# Designing a minibinder against a Hyphomicrobium carrier domain-containing protein

The target is a carrier domain-containing protein from an unclassified Hyphomicrobium.

Target sequence: MPNLATAETTSTAEASAVLASMEAFFAQSSPGALTEPFGAQTALLSSGLLDSLSMLQLTTHLSDTFGIEFEDDDFTMENFATAGQIADLVAAKLTRSG

Starting binder sequence: MDEEEFEEALEEFEARFFFAREFSRLFRRLRRGEVSEEELEEEIERIKRRIRRKIRASEAFERELDRQERYLEEEYKKAKR

In silico complex, binder last:
């Protein structure tokens, strides 16, 4: 009964799906801004990819795509510094919202 | 980065999150159909006043506020179609 392997990969697969969705968002909204391979380590705040408008647009995109909501307390530097941190936040919301 | 440069960067990021929280609240109300056109304009102006008390005015800052306002107005029109 290999159910443990399936359960353990679910949140990782969700974070990977979120990262791919974010890459597509930035490729469309800021063409040419992605000069390095996009991944969990991609800096969003220090690179200038996120400002106040793009942060609203990205979180709206993720809310619509994954059926989650961002709360006021989610808007912190720690949660938005890299693509991986946003992906982890969204993945955590997916596993809790069930 | 020296301490002064770090502090300035931190203040800039904190201002961006204040922006994001304020406009995200208004946008969520807009998406739920809880905002009339008059209320949208009033709330945008209220948020702008609060932000301007926290952030020194500049041409870049004002352009950012204008982009936010235009985005919300466009989304309102789409929600009412």
């Amino acid at each position: 009964m290999p159910n443990l392997a399936t359960a353990e990969t679910t949140s990782t697969a969700e974070a990977s799906a979120v990262l791919a969705s974010m890459e597509a968002f930035f490729a469309q909204s800021s063409p040419g801004a992605l000069t390095e391979p996009f991944g969990a380590q991609t800096a969003l705040l220090s690179s200038g990819l996120l400002d106040s408008l793009s942060m609203l647009q990205l979180t709206t995109h993720l809310s619509d795509t994954f059926g989650i909501e961002f709360e006021d307390d989610d808007f912190t530097m720690e949660n938005f510094a890299t693509a991986g941190q946003i992906a982890d936040l969204v993945a955590a919301k997916l596993t809790r919202s069930g | 980065m020296d301490e002064e440069e770090f502090e300035e960067a931190l203040e800039e990021f904190e201002a961006r999150f204040f922006f994001a929280r304020e406009f995200s609240r208004l946008f969520r109300r807009l998406r739920r159909g809880e905002v009339s056109e008059e209320e949208l304009e009033e709330e945008i102006e209220r948020i702008k006043r609060r932000i301007r008390r926290k952030i020194r005015a500049s041409e870049a800052f004002e352009r950012e506020l204008d982009r936010q306002e235009r985005y919300l107005e466009e989304e309102y029109k789409k929600a009412k179609r």

All structures and outcomes here are computed predictions, not experimental measurements.

## The binder's first helix

The first trial makes two edits to the starting binder: R to H at position 16 and R to L at position 21. R16 only grazes target L45, L50, D51 and S52, while R21 rests against target D72 and F75. Does predicted binding go down?

Yes, it goes down, and the starting design remains the running best. The edited binder cannot be placed reliably on the target, and this trial alone cannot assign the loss to either edit.

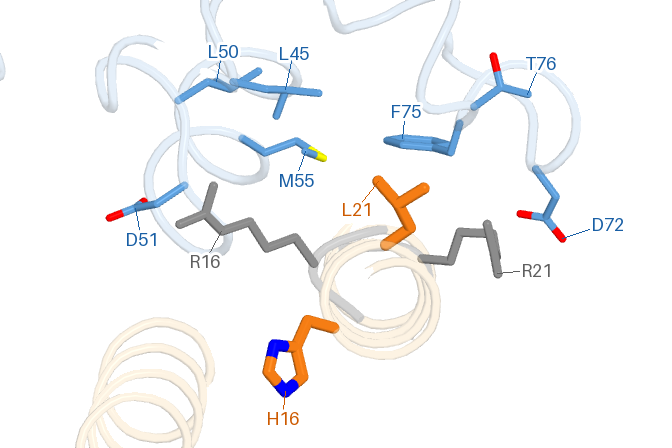
R to H at position 16 and R to L at position 21 near target L45, D51, D72 and F75, with old side chains gray, new ones orange and target residues blue. Only one of the repeated predictions is pictured each time, with dashes for its possible hydrogen bonds; the text follows the consensus of the predictions, so the two can differ.

Binder F27 lies against target L56 and T60. Does F to V at position 27 loosen the modelled hold?

No, the modelled hold is about the same, and the edit is not kept. Valine reaches L56 but not T60, while binder R16 gains contact with target D51. A smaller hydrophobic side chain seems adequate here.

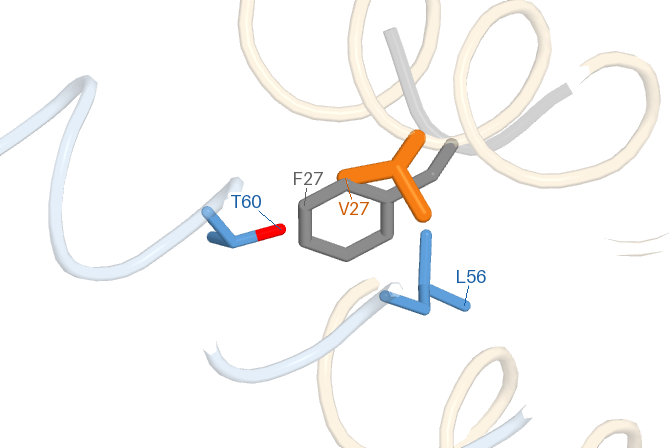
F to V at position 27, with target L56 and T60.

Binder R31 forms a salt bridge with target D64. What is the expected outcome of R to N at position 31?

Binding is expected to diminish, so R31 stays. No dependable model of the complex emerges, but a short, neutral asparagine cannot form a salt bridge, which may account for the loss.

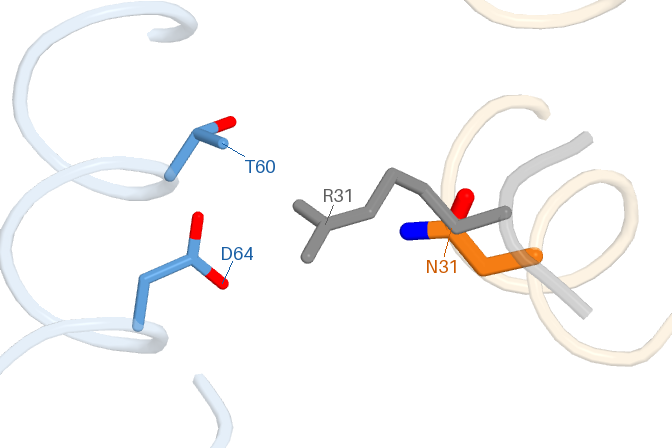
R to N at position 31, with target T60 and D64.

Early in the helix, binder L10 touches target M77. Would L to N at position 10 hurt predicted binding?

No, it is essentially neutral, and the running best is unchanged. Asparagine only brushes M77, and binder R16 again picks up target D51. The leucine's hydrophobic contact probably contributes little.

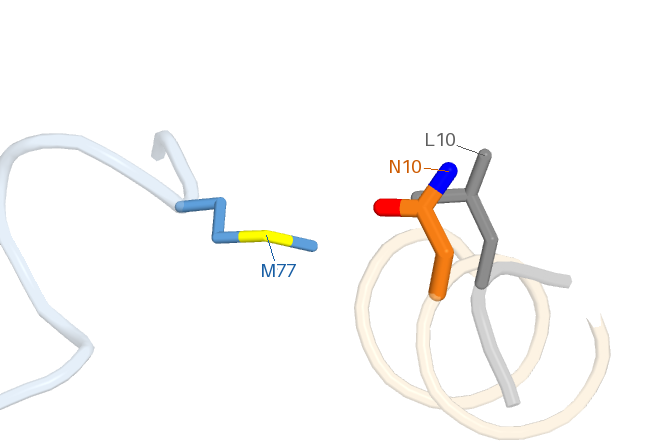
L to N at position 10, with target M77.

## Around target D51, S52 and L53

On the binder's third helix, E64 sits against target S52 and hydrogen bonds to its backbone and side chain, but it also lies near the like charge of target D51. Does E to I at position 64 give a stronger predicted binder?

No, it gives a weaker one, with no reliable placement on the target, and E64 stays. Isoleucine removes the repulsion, but its side chain cannot hydrogen bond. The bonds to S52 are probably worth more than the repulsion costs.

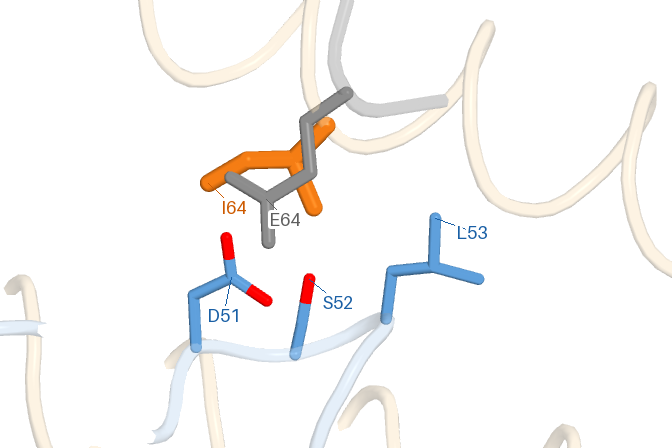
E to I at position 64, with target D51, S52 and L53.

A turn further along, binder Q68 leans on target L53. How does Q to N at position 68 affect computed binding strength?

Computed strength increases, and this becomes the running best. N68 keeps the L53 contact and adds a hydrogen bond to target S52, while binder R16 gains one to the backbone of target L45. Shortening the side chain by one carbon seems to put the amide where S52 can use it.

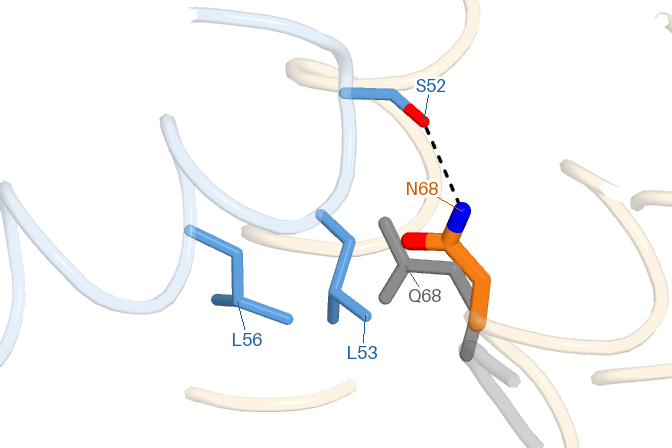
Q to N at position 68, with target S52, L53 and L56.

Binder R16 now hydrogen bonds to the backbone of target L45 and L50 and touches target D51. After R to H at position 16 alone, does predicted binding fall?

No, it rises, and H16 joins the running best. Histidine keeps the D51 contact but loses the hydrogen bonds, so the contacts do not explain the gain. The result points to the edit at position 21 as the trouble in the first trial, although that design also lacked N68.

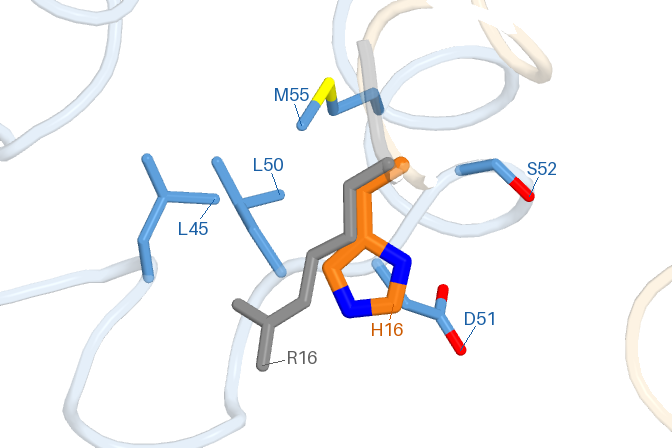
R to H at position 16, with target L45, L50, D51 and S52.

## The first helix's arginines and aromatic rings

In the running best, binder R31 lies along target T60 as well as pairing with target D64. Does R to K at position 31 reduce the modelled hold?

Yes, the modelled hold is reduced, and arginine stays. Lysine preserves the salt bridge but loses T60. Positive charge alone appears insufficient, perhaps because arginine's longer reach and broad, flat tip let it engage both residues.

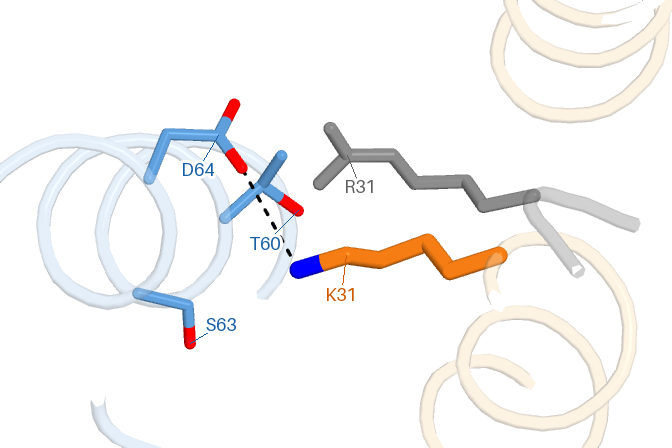
R to K at position 31, with target T60, S63 and D64.

Binder F17 nestles among target L45, M55, F75, T76, M77 and F80. What should we expect from F to L at position 17?

Predicted binding is about unchanged, and the edit is not carried forward. Leucine keeps all those partners except L45. Elsewhere, binder L10 gains contact with target M77, and binder F13 loses target S46. This largely hydrophobic patch apparently does not require an aromatic ring.

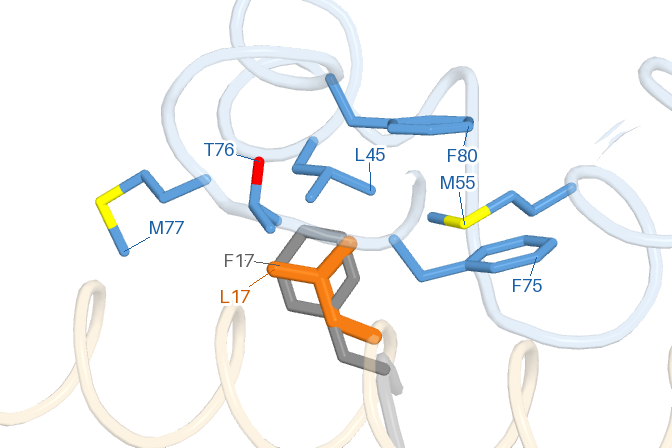
F to L at position 17, with target L45, M55, F75, T76, M77 and F80.

The next trial pairs F to Y at position 13 with R to Q at position 81. Binder F13 touches target L45, S46 and M77, while R81, at the binder's end, has no lasting contact with the target. Does the pair hurt predicted binding?

No, it helps, and both edits enter the running best. Y13 lies against L45 and M77, and Q81 still has no steady partner on the target. No new contact explains the gain, and neither edit can be credited alone.

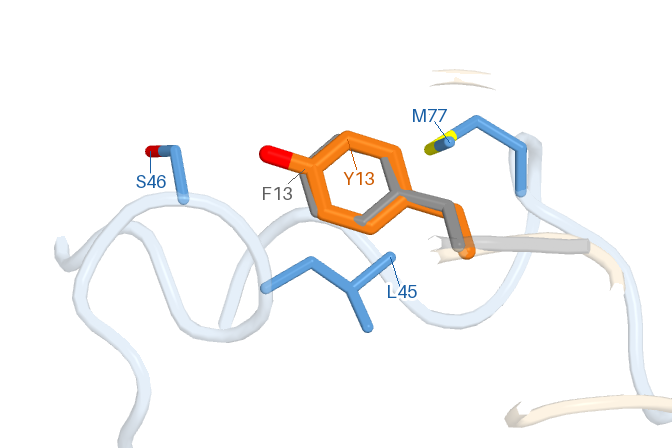
F to Y at position 13, with target L45, S46 and M77.

## Facing target D72 and F75

Binder R21 rests on target D72 and F75 and now hydrogen bonds to the F75 backbone. Is the variant with R to A at position 21 predicted to bind more strongly?

No, it is predicted to be weaker, and R21 stays. Alanine still touches F75 but loses D72 and the hydrogen bond. The position seems to need a long side chain with a polar tip, which also fits the first trial, where it held leucine.

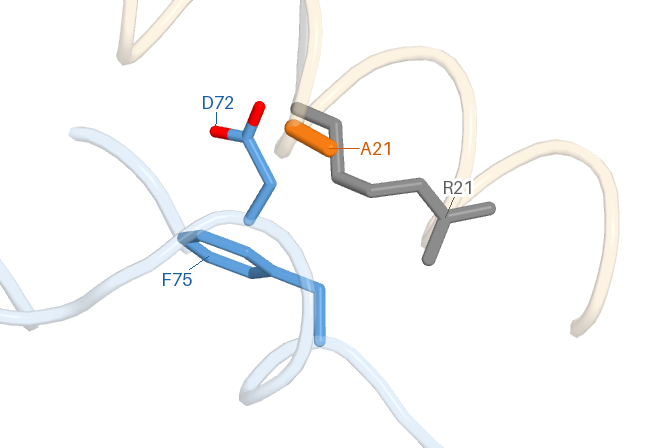
R to A at position 21, with target D72 and F75.

Binder S24 touches target F75, while binder R67, on the third helix, forms a salt bridge with target D51 and contacts target L53. What do S to N at position 24 and R to M at position 67 together do to computed binding strength?

Computed strength decreases, and neither edit is kept. N24 retains F75 and adds a hydrogen bond to the backbone of target F70. M67 retains L53 but loses the salt bridge, and binder A20 parts from target S52. The lost charge pair, the added bulk at position 24, or both could be responsible.

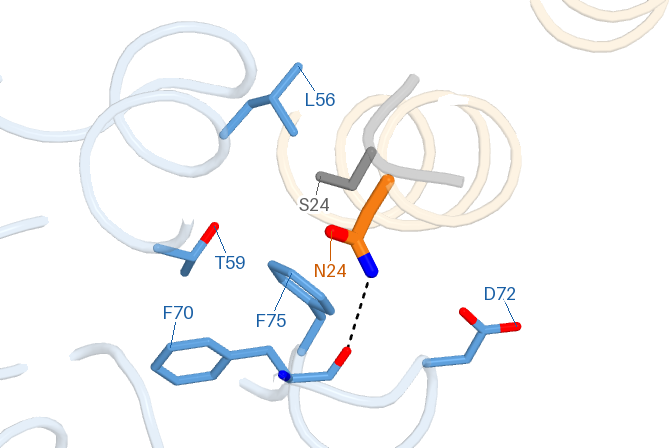
S to N at position 24, with target L56, F70, D72 and F75.

S to W at position 24 replaces the same small binder residue beside target F75 with a large ring system. Does it weaken the modelled hold?

Yes, the modelled hold weakens, and serine stays. Tryptophan reaches target L56, F70, E71, D72 and F75, and binder R25 gains contact with D72. However, binder R28 loses its salt bridge to D72, binder F27 loses L56, and binder N68 loses target L53. The bulky ring probably makes its own contacts by wedging others apart.

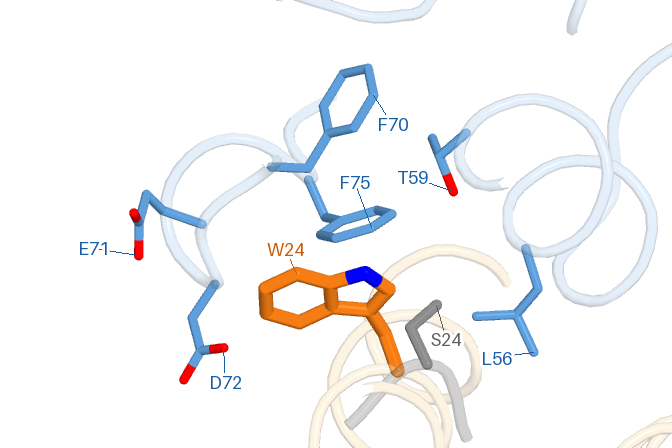
S to W at position 24, with target L56, F70, E71, D72 and F75.

## Along the target's helix from S52 to D64

Y71, on the binder's third helix, covers target L53, L56 and Q57. What is the expected effect of Y to Q at position 71?

Binding is expected to be greatly diminished, so Y71 stays. Glutamine touches L53 and hydrogen bonds to Q57, but no longer reaches L56. A polar bond seems a poor substitute for a broad ring lying across these leucines.

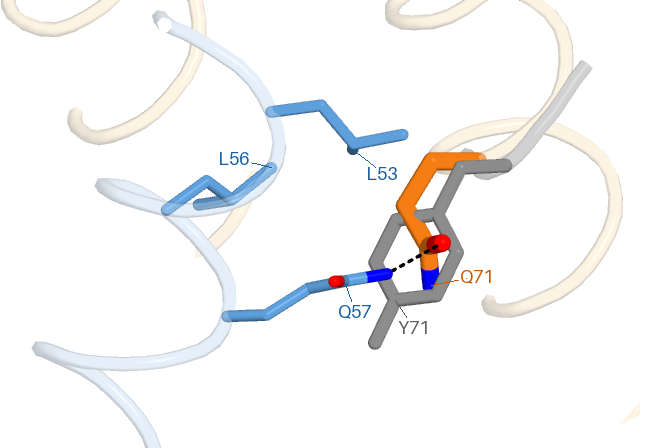
Y to Q at position 71, with target L53, L56 and Q57.

Binder F27 contacts target L56 and T60, and binder R31 contacts target T60 and D64. Does predicted binding suffer with F to L at position 27 and R to A at position 31?

Yes, it suffers, and both edits are dropped. L27 keeps only L56, and A31 makes no consistent target contact. Binder F23 picks up L56, while binder A20 loses target S52. Since valine was tolerated at position 27 and the other replacements of R31 fared worse, losing the arginine is the likelier cause, though this trial does not isolate it.

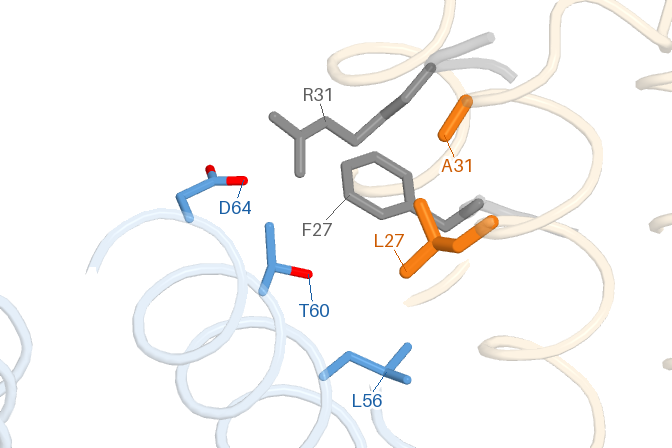
F to L at position 27 and R to A at position 31, with target L56, T60 and D64.

S to E at position 24 puts a negative charge where the binder's serine meets target F75. Is this a stronger binder in the model?

No, it is modelled as far weaker, and the running best stands. Glutamate still touches F75, but binder A20 and E64 no longer fit closely against target S52. Every larger residue tried here has come with a loss, which suggests crowding. Repulsion from nearby target D72 may add to the cost.

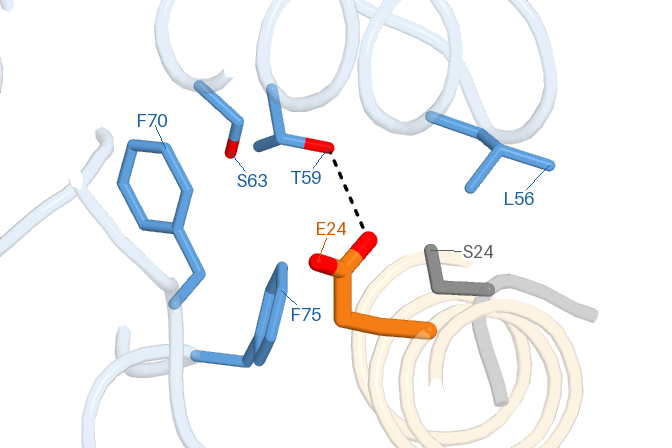
S to E at position 24, with target L56, T59, S63, F70 and F75.

On the first helix, binder F19 rests against target S52. What is the impact of F to Q at position 19 on computed binding strength?

Computed strength increases, and Q19 joins the running best. Glutamine touches the same serine, so the contacts offer no clear explanation. A polar amide may simply suit this polar neighbourhood better than a hydrophobic ring.

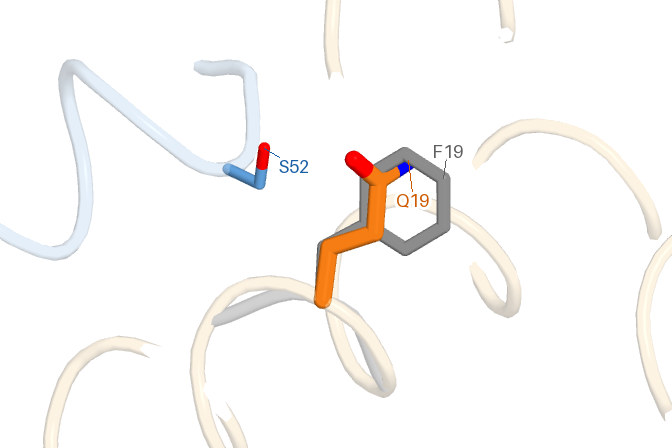
F to Q at position 19, with target S52.

Binder N68 hydrogen bonds to target S52 and leans on target L53. After N to T at position 68, does predicted binding go down?

Yes, it goes down, and N68 stays. Threonine loses the hydrogen bond and only skims S52 and L53, and binder A20 also loses contact with S52. Reach seems to matter here, with glutamine too long to form the bond and threonine too short.

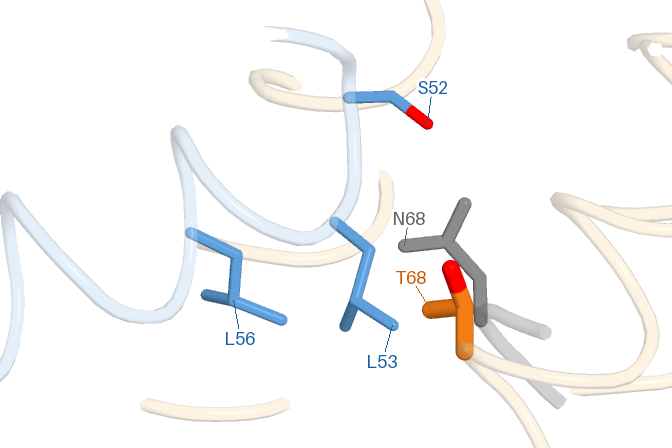
N to T at position 68, with target S52, L53 and L56.

## The whole interface

The best design overall carries F to Y at position 13, R to H at position 16, F to Q at position 19, Q to N at position 68 and R to Q at position 81. It is predicted to bind far better than the starting design, and its interface is modelled with confidence.

Final binder sequence: MDEEEFEEALEEYEAHFFQAREFSRLFRRLRRGEVSEEELEEEIERIKRRIRRKIRASEAFERELDRNERYLEEEYKKAKQ

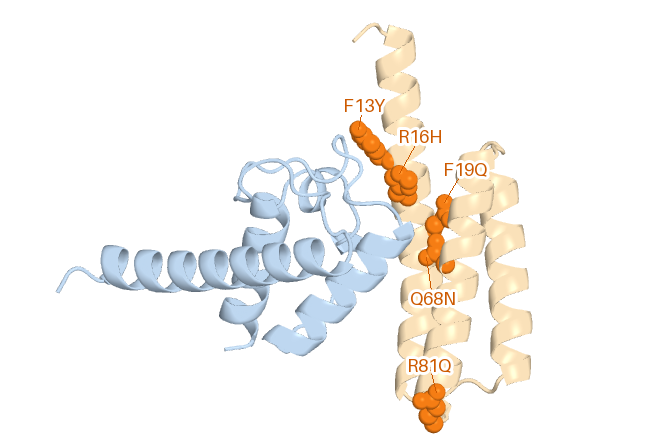
The final complex, with the target pale blue, the binder pale orange and the side chains that differ from the start as orange spheres.

Around target D51 and S52, the predictions favor well-placed polar side chains. Binder E64 and N68 hydrogen bond to S52, with histidine preferred at position 16 and glutamine at position 19. Binder R67 pairs with D51, though it was never edited alone.

The target's nonpolar surfaces call for hydrophobic cover. The predictions strongly favor the ring of binder Y71 over glutamine against target L53 and L56. They are more lenient at binder position 17, where F or L fills the patch around target M55, F75 and F80, and at position 27, where F or V serves. Binder Y13 lies beside target L45 and M77, but its separate contribution is unknown.

Toward the target's acidic D64 and D72, the predictions favor arginine at binder positions 31 and 21 respectively, with binder R25 and R28 adding salt bridges to D72. They argue against shortening R21 or R31, even to lysine at 31, against giving up the hydrogen bonds to target S52, and against putting bulk or, especially, negative charge at binder position 24, where the small serine fares best.